Substitutions in a nanobody directed at an Hpt domain

The target was an Hpt domain-containing protein from Desulfocapsaceae, possibly a single domain of it: MATAEWNTGCMAIPKEERIEQIQEYLVEKFHLPREQISEMLPNFIGALVSHMDKLDVAFRSGDLIALGRAGHTMKGALLNLGINDCVDIAFELEQKGKAMDTTTDYSALLGELRERLGGLIR

The starting binder was this nanobody: QVQLQESGGGLVQTGGSLRLSCKASGRDFRGYSMAWSRQAPGKQREFVASINWSNDRTYYSGSVKGRFTVSRDNAKETVYLQMNDLKPEDSAVYYCAARSYGGFLLSPELADYWGRGTQVTVSS

This is the structural model for those sequences.
């Protein structure tokens, strides 16, 4: 048994594999034409990058309500793209931020989210 | 809180056109992504079209692309669905949905706000 590192245990899903998963999801769930998906994919990815930046800005500002709202936005984008393995983190950011919970390690949550998204968001 | 009210539904012949409106009231609408969905009797609600709040990009299901156009008028706080070349299979209750804080909205299930729907019936 090869035991060096399982993909899910040490590394994010490769960007190309993640993109294929997103495309399949959008076709199956929303019946989007594949040509439209290919044309719009850079915009969807750009939105994720933008949402990650907004999470970082809100965290650095210390404004937990803004962080929770940014979590809500990221959660929506992840669900629309079928990136379900990241949804739990975005949901926790949303819930804990909106609750102004000072005991949550937001830096750890943001780091994990960034790691799971990996090469998709650079 | 945002309230959404659809209008413009009705009875139309195959090949005809209708324009649906979704009027938002309550709060500033400009920060919301909007989507249209529809539900025919005995079927699940399905995505029709959406418009991104930040850059007005639009997305359409394959069944309506080329025939339907979604647009918005931020001054009137209204989103429109222009439906051309209507077919009997387009008959459904059409729902408007919105999600706050930007982003894009494809799945109406993720919406924060919903309209009551407007009936579109396309006769043969």
């Amino acid at each position: 048994m090869a035991t060096a590192e399982w993909n899910t245990g040490c590394m994010a899903i490769p960007k190309e594999e993640r993109i294929e998963q997103i495309q399949e999801y959008l076709v199956e769930k929303f019946h989007l034409p594949r040509e439209q998906i290919s044309e719009m994919l850079p915009n969807f990815i750009g939105a994720l990058v933008s949402h990650m930046d907004k999470l970082d800005v809100a965290f650095r500002s210390g404004d937990l309500i803004a962080l929770g709202r940014a979590g809500h936005t990221m959660k929506g984008a992840l669900l629309n793209l079928g990136i379900n393995d990241c949804v739990d983190i975005a949901f926790e950011l949303e819930q804990k931020g909106k609750a102004m919970d000072t005991t949550t390690d937001y830096s750890a949550l943001l780091g994990e989210l960034r790691e799971r998204l990996g090469g998709l968001i650079r | 809180q945002v309230q959404l009210q659809e209008s413009g539904g009705g009875l139309v012949q195959t090949g005809g056109s209708l324009r649906l409106s979704c009027k938002a009231s309550g709060r500033d609408f400009r920060g919301y992504s909007m989507a249209w969905s529809r539900q025919a009797p005995g079927k699940q609600r399905e995505f029709v079209a959406s418009i991104n709040w930040s850059n007005d990009r639009t997305y359409y299901s394959g069944s309506v692309k080329g025939r339907f156009t979604v647009s918005r008028d931020n001054a009137k706080e209204t989103v429109y669905l222009q439906m051309n070349d209507l077919k009997p299979e387009d008959s459904a209750v059409y729902y408007c949905a919105a999600r706050s804080y930007g982003g894009f909205l494809l799945s109406p299930e993720l919406a924060d706000y919903w309209g009551r729907g407007t009936q579109v019936t396309v006769s043969s």

The site was mostly helical, with nonpolar target residues such as Phe30, Met40 and Phe44 alongside polar Gln36, His72 and Asn80. The nanobody met it with its framework and two loops, CDR2 and CDR3. Numbering is sequential along each chain and follows no antibody scheme. All structures and changes in binding were computed, and none was checked by experiment.

1. The first mutant had glycine in place of Arg57, a CDR2 residue that lay against target Asn43 and hydrogen-bonded to it. Computed binding was essentially unchanged, and the starting design was kept. Gly57 made no lasting contact, suggesting that the arginine's bond contributed little.

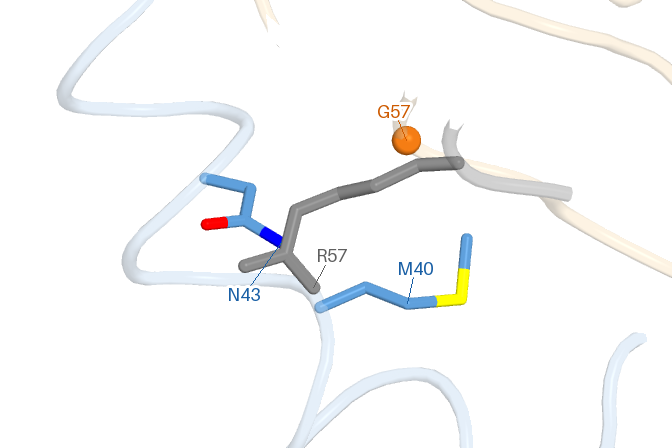
Glycine in place of Arg57 near target Met40 and Asn43, with the old residue gray, the new one orange and the target's residues blue. Here and below, any dashes link polar atoms that lie close in one sampled model; the text goes by what most predictions agree on, which may be fewer bonds.

2. Aspartate in place of Arg57 again removed the partner of target Asn43. The modelled interface held about level, and the substitution was not retained. Asp57 rested against target Met40, and the position seemed indifferent even to charge reversal.

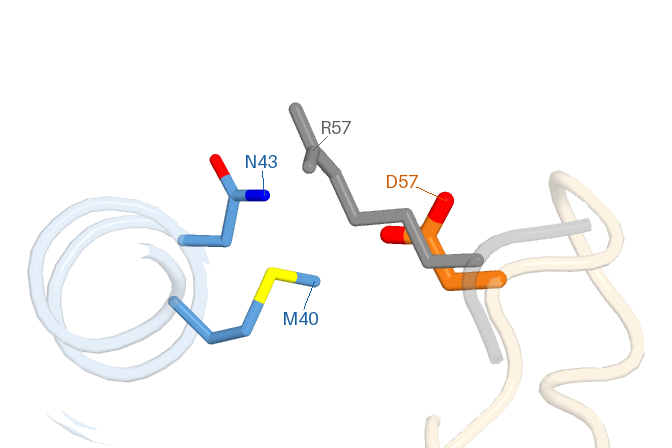
Aspartate in place of Arg57, with target Met40 and Asn43.

3. In CDR3, tyrosine went in place of Arg99, which touched target His72 and hydrogen-bonded to its side chain and backbone. Computed binding went down. The mutant could not be placed reliably on the target; a rigid ring probably could not reproduce arginine's flexible reach and hydrogen bonding.

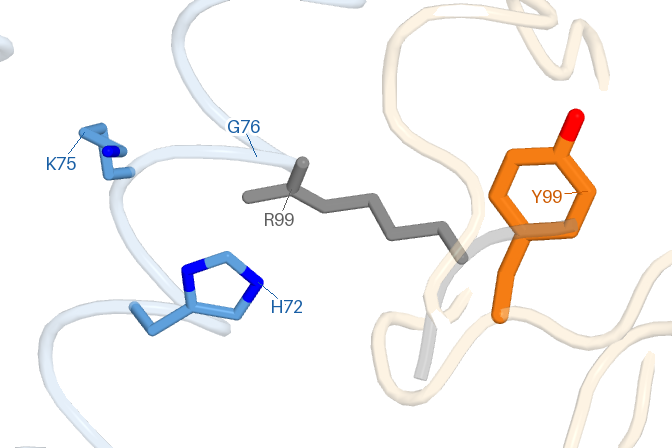
Tyrosine in place of Arg99, with target His72, Lys75 and Gly76.

4. This mutant combined lysine in place of Asn55 in CDR2 with proline in place of Leu106 in CDR3. Asn55 had no stable partner, while Leu106 touched target Phe30 and bonded through its backbone to target Asn80. The modelled interface deteriorated sharply, leaving no dependable binding orientation. Proline restricts the backbone and lacks an amide hydrogen, so it may have disrupted the loop, although neither substitution was tested alone.

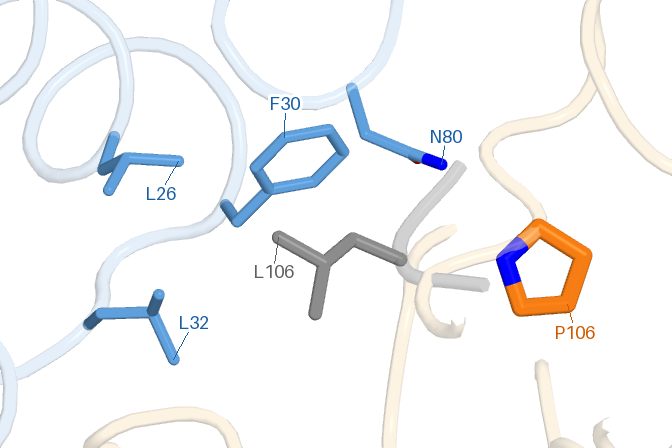
Proline in place of Leu106, overlaid on the earlier design's pose, with target Leu26, Phe30, Leu32 and Asn80.

5. Asparagine in place of Asp112 altered a CDR3 residue hydrogen-bonded to target His72. Computed binding went down steeply, and the new contacts were uncertain. Because the two side chains are similar in size, the histidine probably favored the carboxylate's charge or its stronger ability to accept hydrogen bonds.

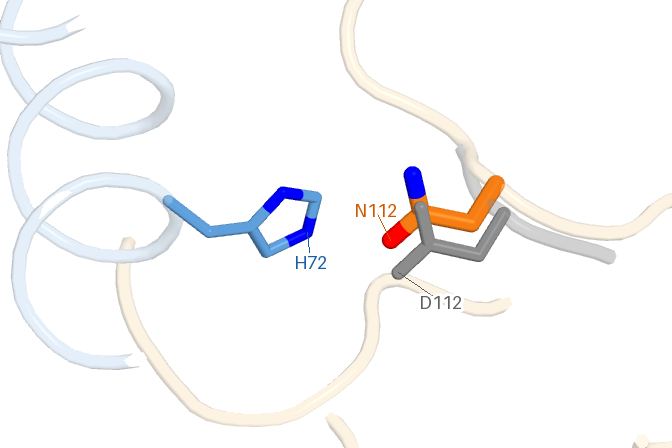
Asparagine in place of Asp112, overlaid on the earlier design's pose, with target His72.

6. Next came aspartate in place of Ser100, a CDR3 residue that only grazed target His72. The modelled interface improved, making this the best design so far. Asp100 had no persistent partner on the target, so direct contacts did not explain the gain.

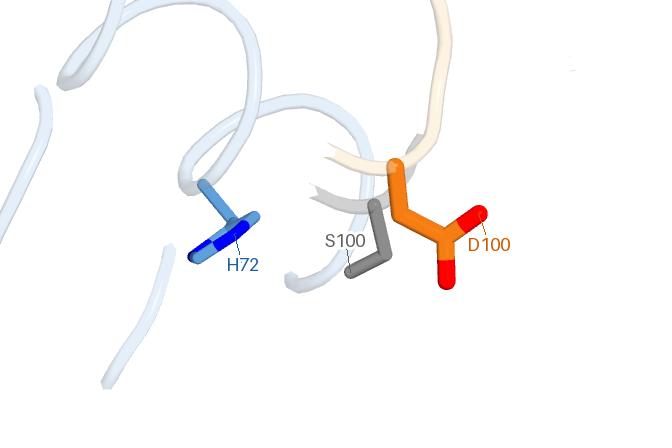
Aspartate in place of Ser100, with target His72.

7. The Asp100 design received two CDR2 substitutions, leucine in place of Asn55 and phenylalanine in place of Tyr59. Asn55 made no regular contact, whereas Tyr59 lay against target Met40 and Phe44. Computed binding went down. Leu55 found no partner, Phe59 touched target Gln36, Met40 and Phe44, and binder Arg57 regained a hydrogen bond to target Asn43. This mutant could not show which substitution was responsible.

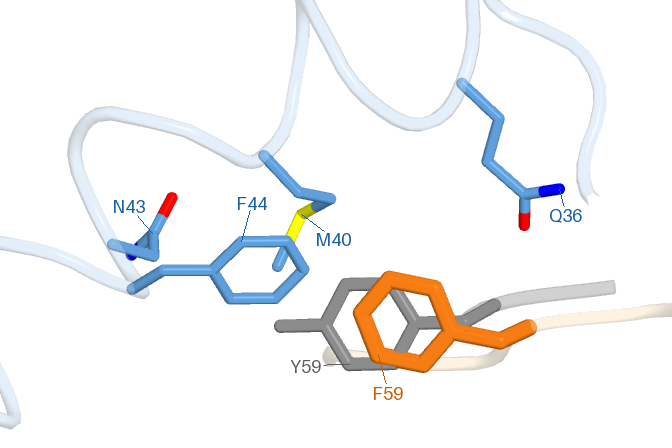
Phenylalanine in place of Tyr59, with target Gln36, Met40, Asn43 and Phe44.

8. Proline in place of Phe104 removed a CDR3 ring nestled among target Phe44, Ala47, Ala77, Asn80 and Leu81. The modelled interface deteriorated. Pro104 kept Phe44 and made a backbone hydrogen bond to Asn80, while binder Leu106 gained contact with both. In this design, that apparently did not make up for the lost aromatic packing.

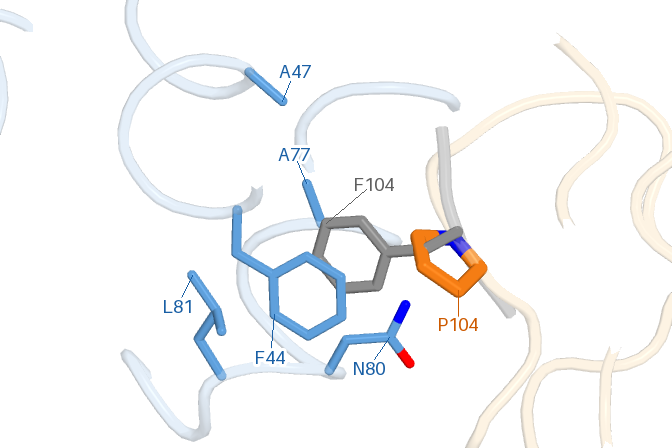
Proline in place of Phe104, with target Phe44, Ala47, Ala77, Asn80 and Leu81.

9. Phenylalanine was put in place of Arg99, the hydrogen-bonding partner of target His72. Computed binding went down. Phe99 touched only target Gly76; binder Leu105 gained contact with target Phe44, and binder Leu110 lost it with target Asn80. As with tyrosine, a ring seemed a poor replacement for a long hydrogen-bond donor.

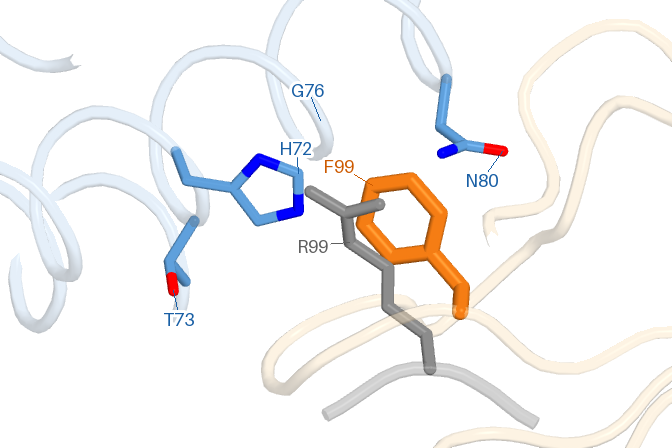
Phenylalanine in place of Arg99, with target His72, Thr73, Gly76 and Asn80.

10. Phenylalanine in place of Tyr59, which lay on target Met40 and Phe44, was now tested alone. The modelled interface deteriorated. The ring touched both residues and target Gln36, while binder Tyr101 lost contact with target Thr73. Removing the hydroxyl was therefore enough to cause a loss, although no hydrogen bond from it to the target was seen that would explain why.

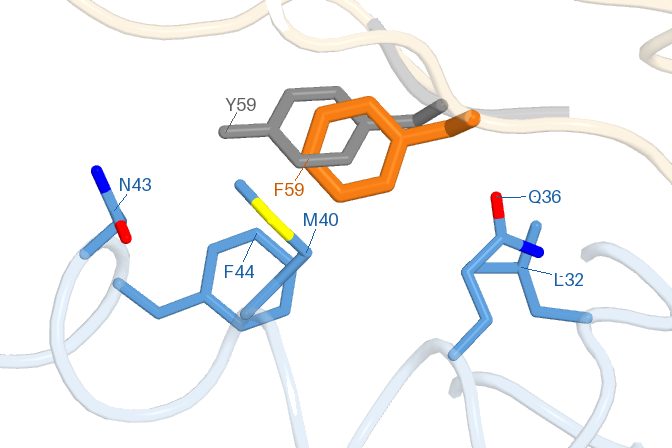
Phenylalanine in place of Tyr59, with target Leu32, Gln36, Met40, Asn43 and Phe44.

11. Alanine in place of Leu110 shortened a CDR3 side chain resting on target Leu79 and Asn80. Computed binding went up greatly, and this mutant, which also carried Asp100, became the best design so far. Ala110 sat against target Gly76. Binder Arg99 also reached Gly76 and bonded to the backbone of target Thr73, and binder Tyr59 gained contact with target Gln36. A salt bridge between binder Glu109 and target Lys29 was lost. Glycine leaves a helix surface open to close approach, and the smaller alanine may have let the loop settle there.

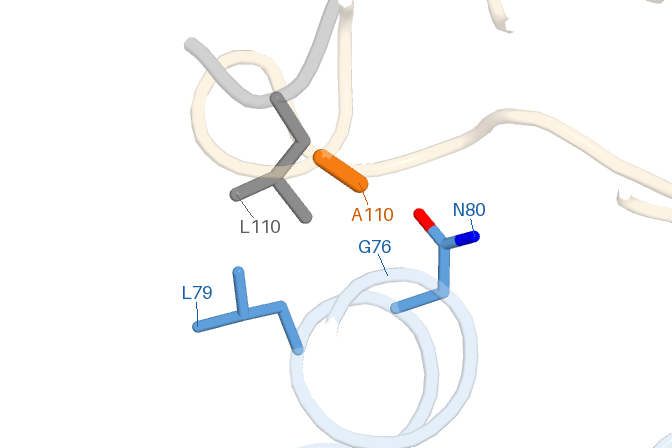
Alanine in place of Leu110, with target Gly76, Leu79 and Asn80.

12. Glutamine went in place of Ser107, a CDR3 residue touching target Phe30 and bonded through its backbone to target Asn80. The modelled interface deteriorated severely. Gln107 kept both contacts and added hydrogen bonds to target Tyr25 and the backbone of target Leu79, while binder Glu109 lost contact with Leu79. Crowding, or the cost of stripping water from the amide, may have outweighed the added bonds.

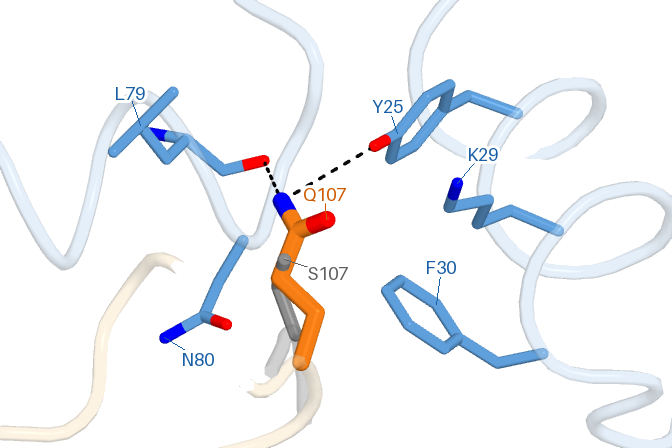
Glutamine in place of Ser107, with target Tyr25, Lys29, Phe30, Leu79 and Asn80.

13. Valine in place of Tyr59 was paired with asparagine in place of Leu106. Both old residues touched target Met40 and Phe44; Tyr59 also met target Gln36, while Leu106 met target Phe30 and made a backbone bond to target Asn80. Computed binding went down a long way, and no trustworthy arrangement emerged. The pair probably left the nonpolar patch poorly covered, though their effects could not be separated.

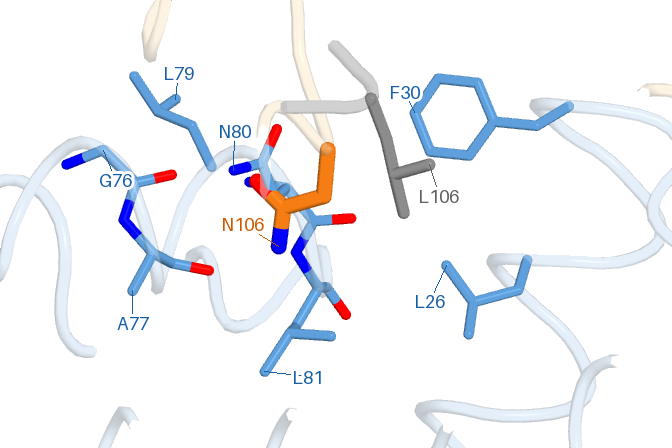
Asparagine in place of Leu106, overlaid on the earlier design's pose, with target residues including Leu26, Phe30 and Asn80.

14. Asparagine was tried in place of Arg57, which by now only brushed target Glu39 and Asn43. Computed binding stayed about the same, and arginine was retained. Asn57 leaned on target Met40. Like glycine and aspartate before it, it suggested that little depended on this side chain.

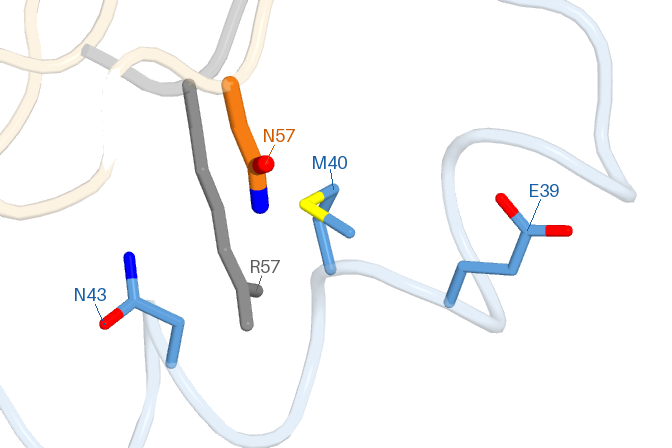
Asparagine in place of Arg57, with target Glu39, Met40 and Asn43.

15. Proline in place of Phe104 returned, this time in the Ala110 design. Phe104 touched target Phe44, Ala47, Ala77, Asn80 and Leu81, with a backbone bond to Asn80. The modelled interface was comparable, and phenylalanine stayed. Pro104 kept the Phe44 contact and the bond, while binder Ser107 and Ala110 reached target Leu79, with Ala110 leaving target Gly76. The contrast with mutant 8 suggested that alanine gave the loop room to compensate.

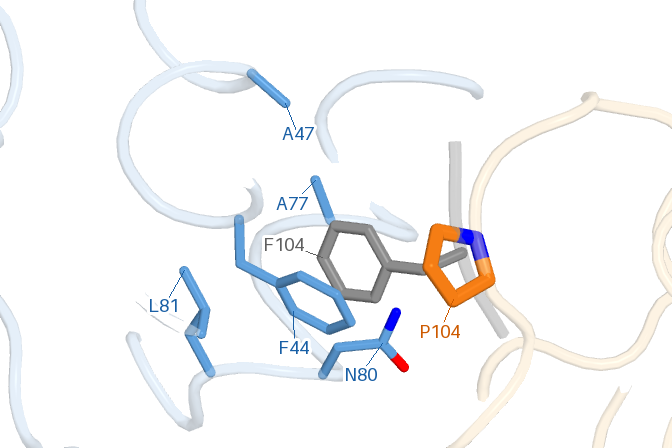
Proline in place of Phe104, beside target Phe44, Ala47, Ala77, Asn80 and Leu81.

16. This mutant had alanine in place of Trp53 in CDR2 and arginine in place of Tyr101 in CDR3. Trp53 had no consistent partner, and Tyr101 skimmed target Lys54 and Thr73. Computed binding went up, so both substitutions joined the best design so far. Ala53 also lacked a partner, and Arg101 only lightly touched target His51 and Thr73. These contacts did not account for the gain, and neither substitution could be credited alone.

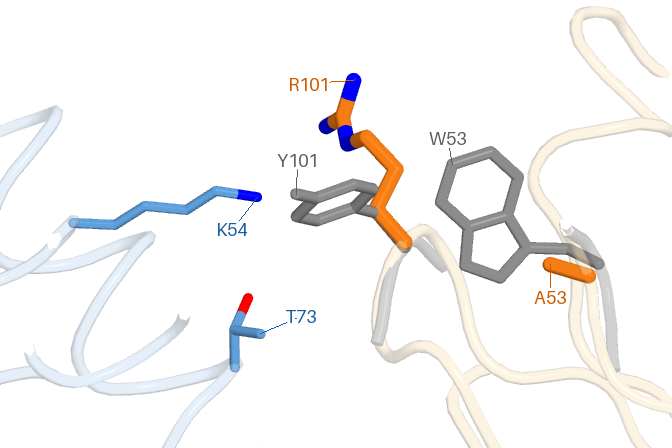
Arginine in place of Tyr101 and alanine in place of Trp53, with target Lys54 and Thr73.

17. Serine went in place of Arg99, which now lay on target Gly76 and bonded to the backbone of target Thr73. The modelled interface deteriorated. Ser99 was probably too short to reach, as it held no steady contact. Binder Arg101 came against target His72 and Arg69, bringing two positive charges together, which may have added a penalty.

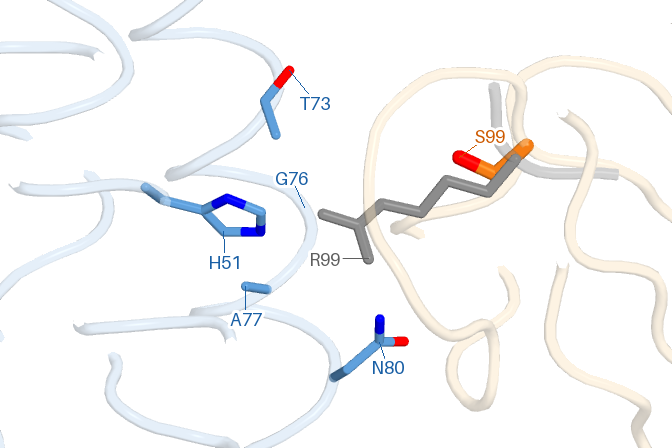
Serine in place of Arg99, with target His51, Thr73, Gly76, Ala77 and Asn80.

The best design overall was mutant 16, which carried Ala53, Asp100, Arg101 and Ala110 and was predicted to bind far better than the starting nanobody, with a confidently modelled interface. Its sequence was: QVQLQESGGGLVQTGGSLRLSCKASGRDFRGYSMAWSRQAPGKQREFVASINASNDRTYYSGSVKGRFTVSRDNAKETVYLQMNDLKPEDSAVYYCAARDRGGFLLSPEAADYWGRGTQVTVSS

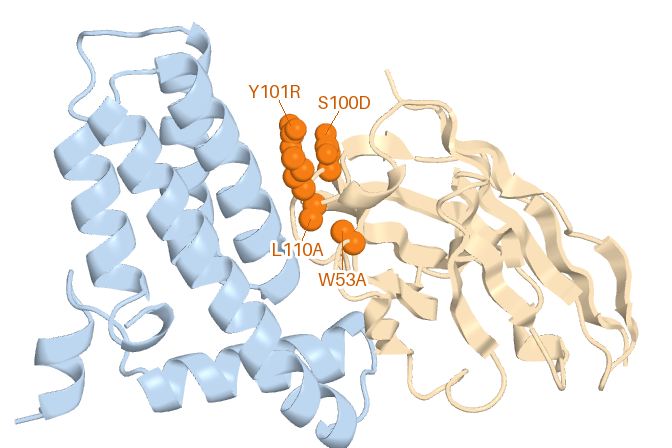
The final complex, with the target pale blue, the binder pale orange and the side chains that differ from the start as orange spheres.

The predictions favored a binder that covered the target's nonpolar surface around Phe30, Met40 and Phe44 with Phe47, Tyr59, Phe104 and Leu106. Position 59 preferred tyrosine to phenylalanine, and position 104 tolerated proline only once Ala110 was present. Backbone hydrogen bonds ran from binder Phe104, Leu106 and Ser107 to target Asn80, and from binder Tyr60, Gly62 and Gly102 to target Gln36, His31 and His51, respectively.

Along the target's stretch from His72 to Asn80, the predictions favored arginine at binder position 99, aspartate at 112 and small side chains at 107 and 110. They also favored Asp100 and the Ala53 and Arg101 pair, for unclear reasons, while position 57 was permissive. They argued against aromatic or short residues at 99, a neutral amide at 112 and extra bulk at 107. Proline and asparagine at 106 also looked unfavorable, although that evidence came only from double mutants.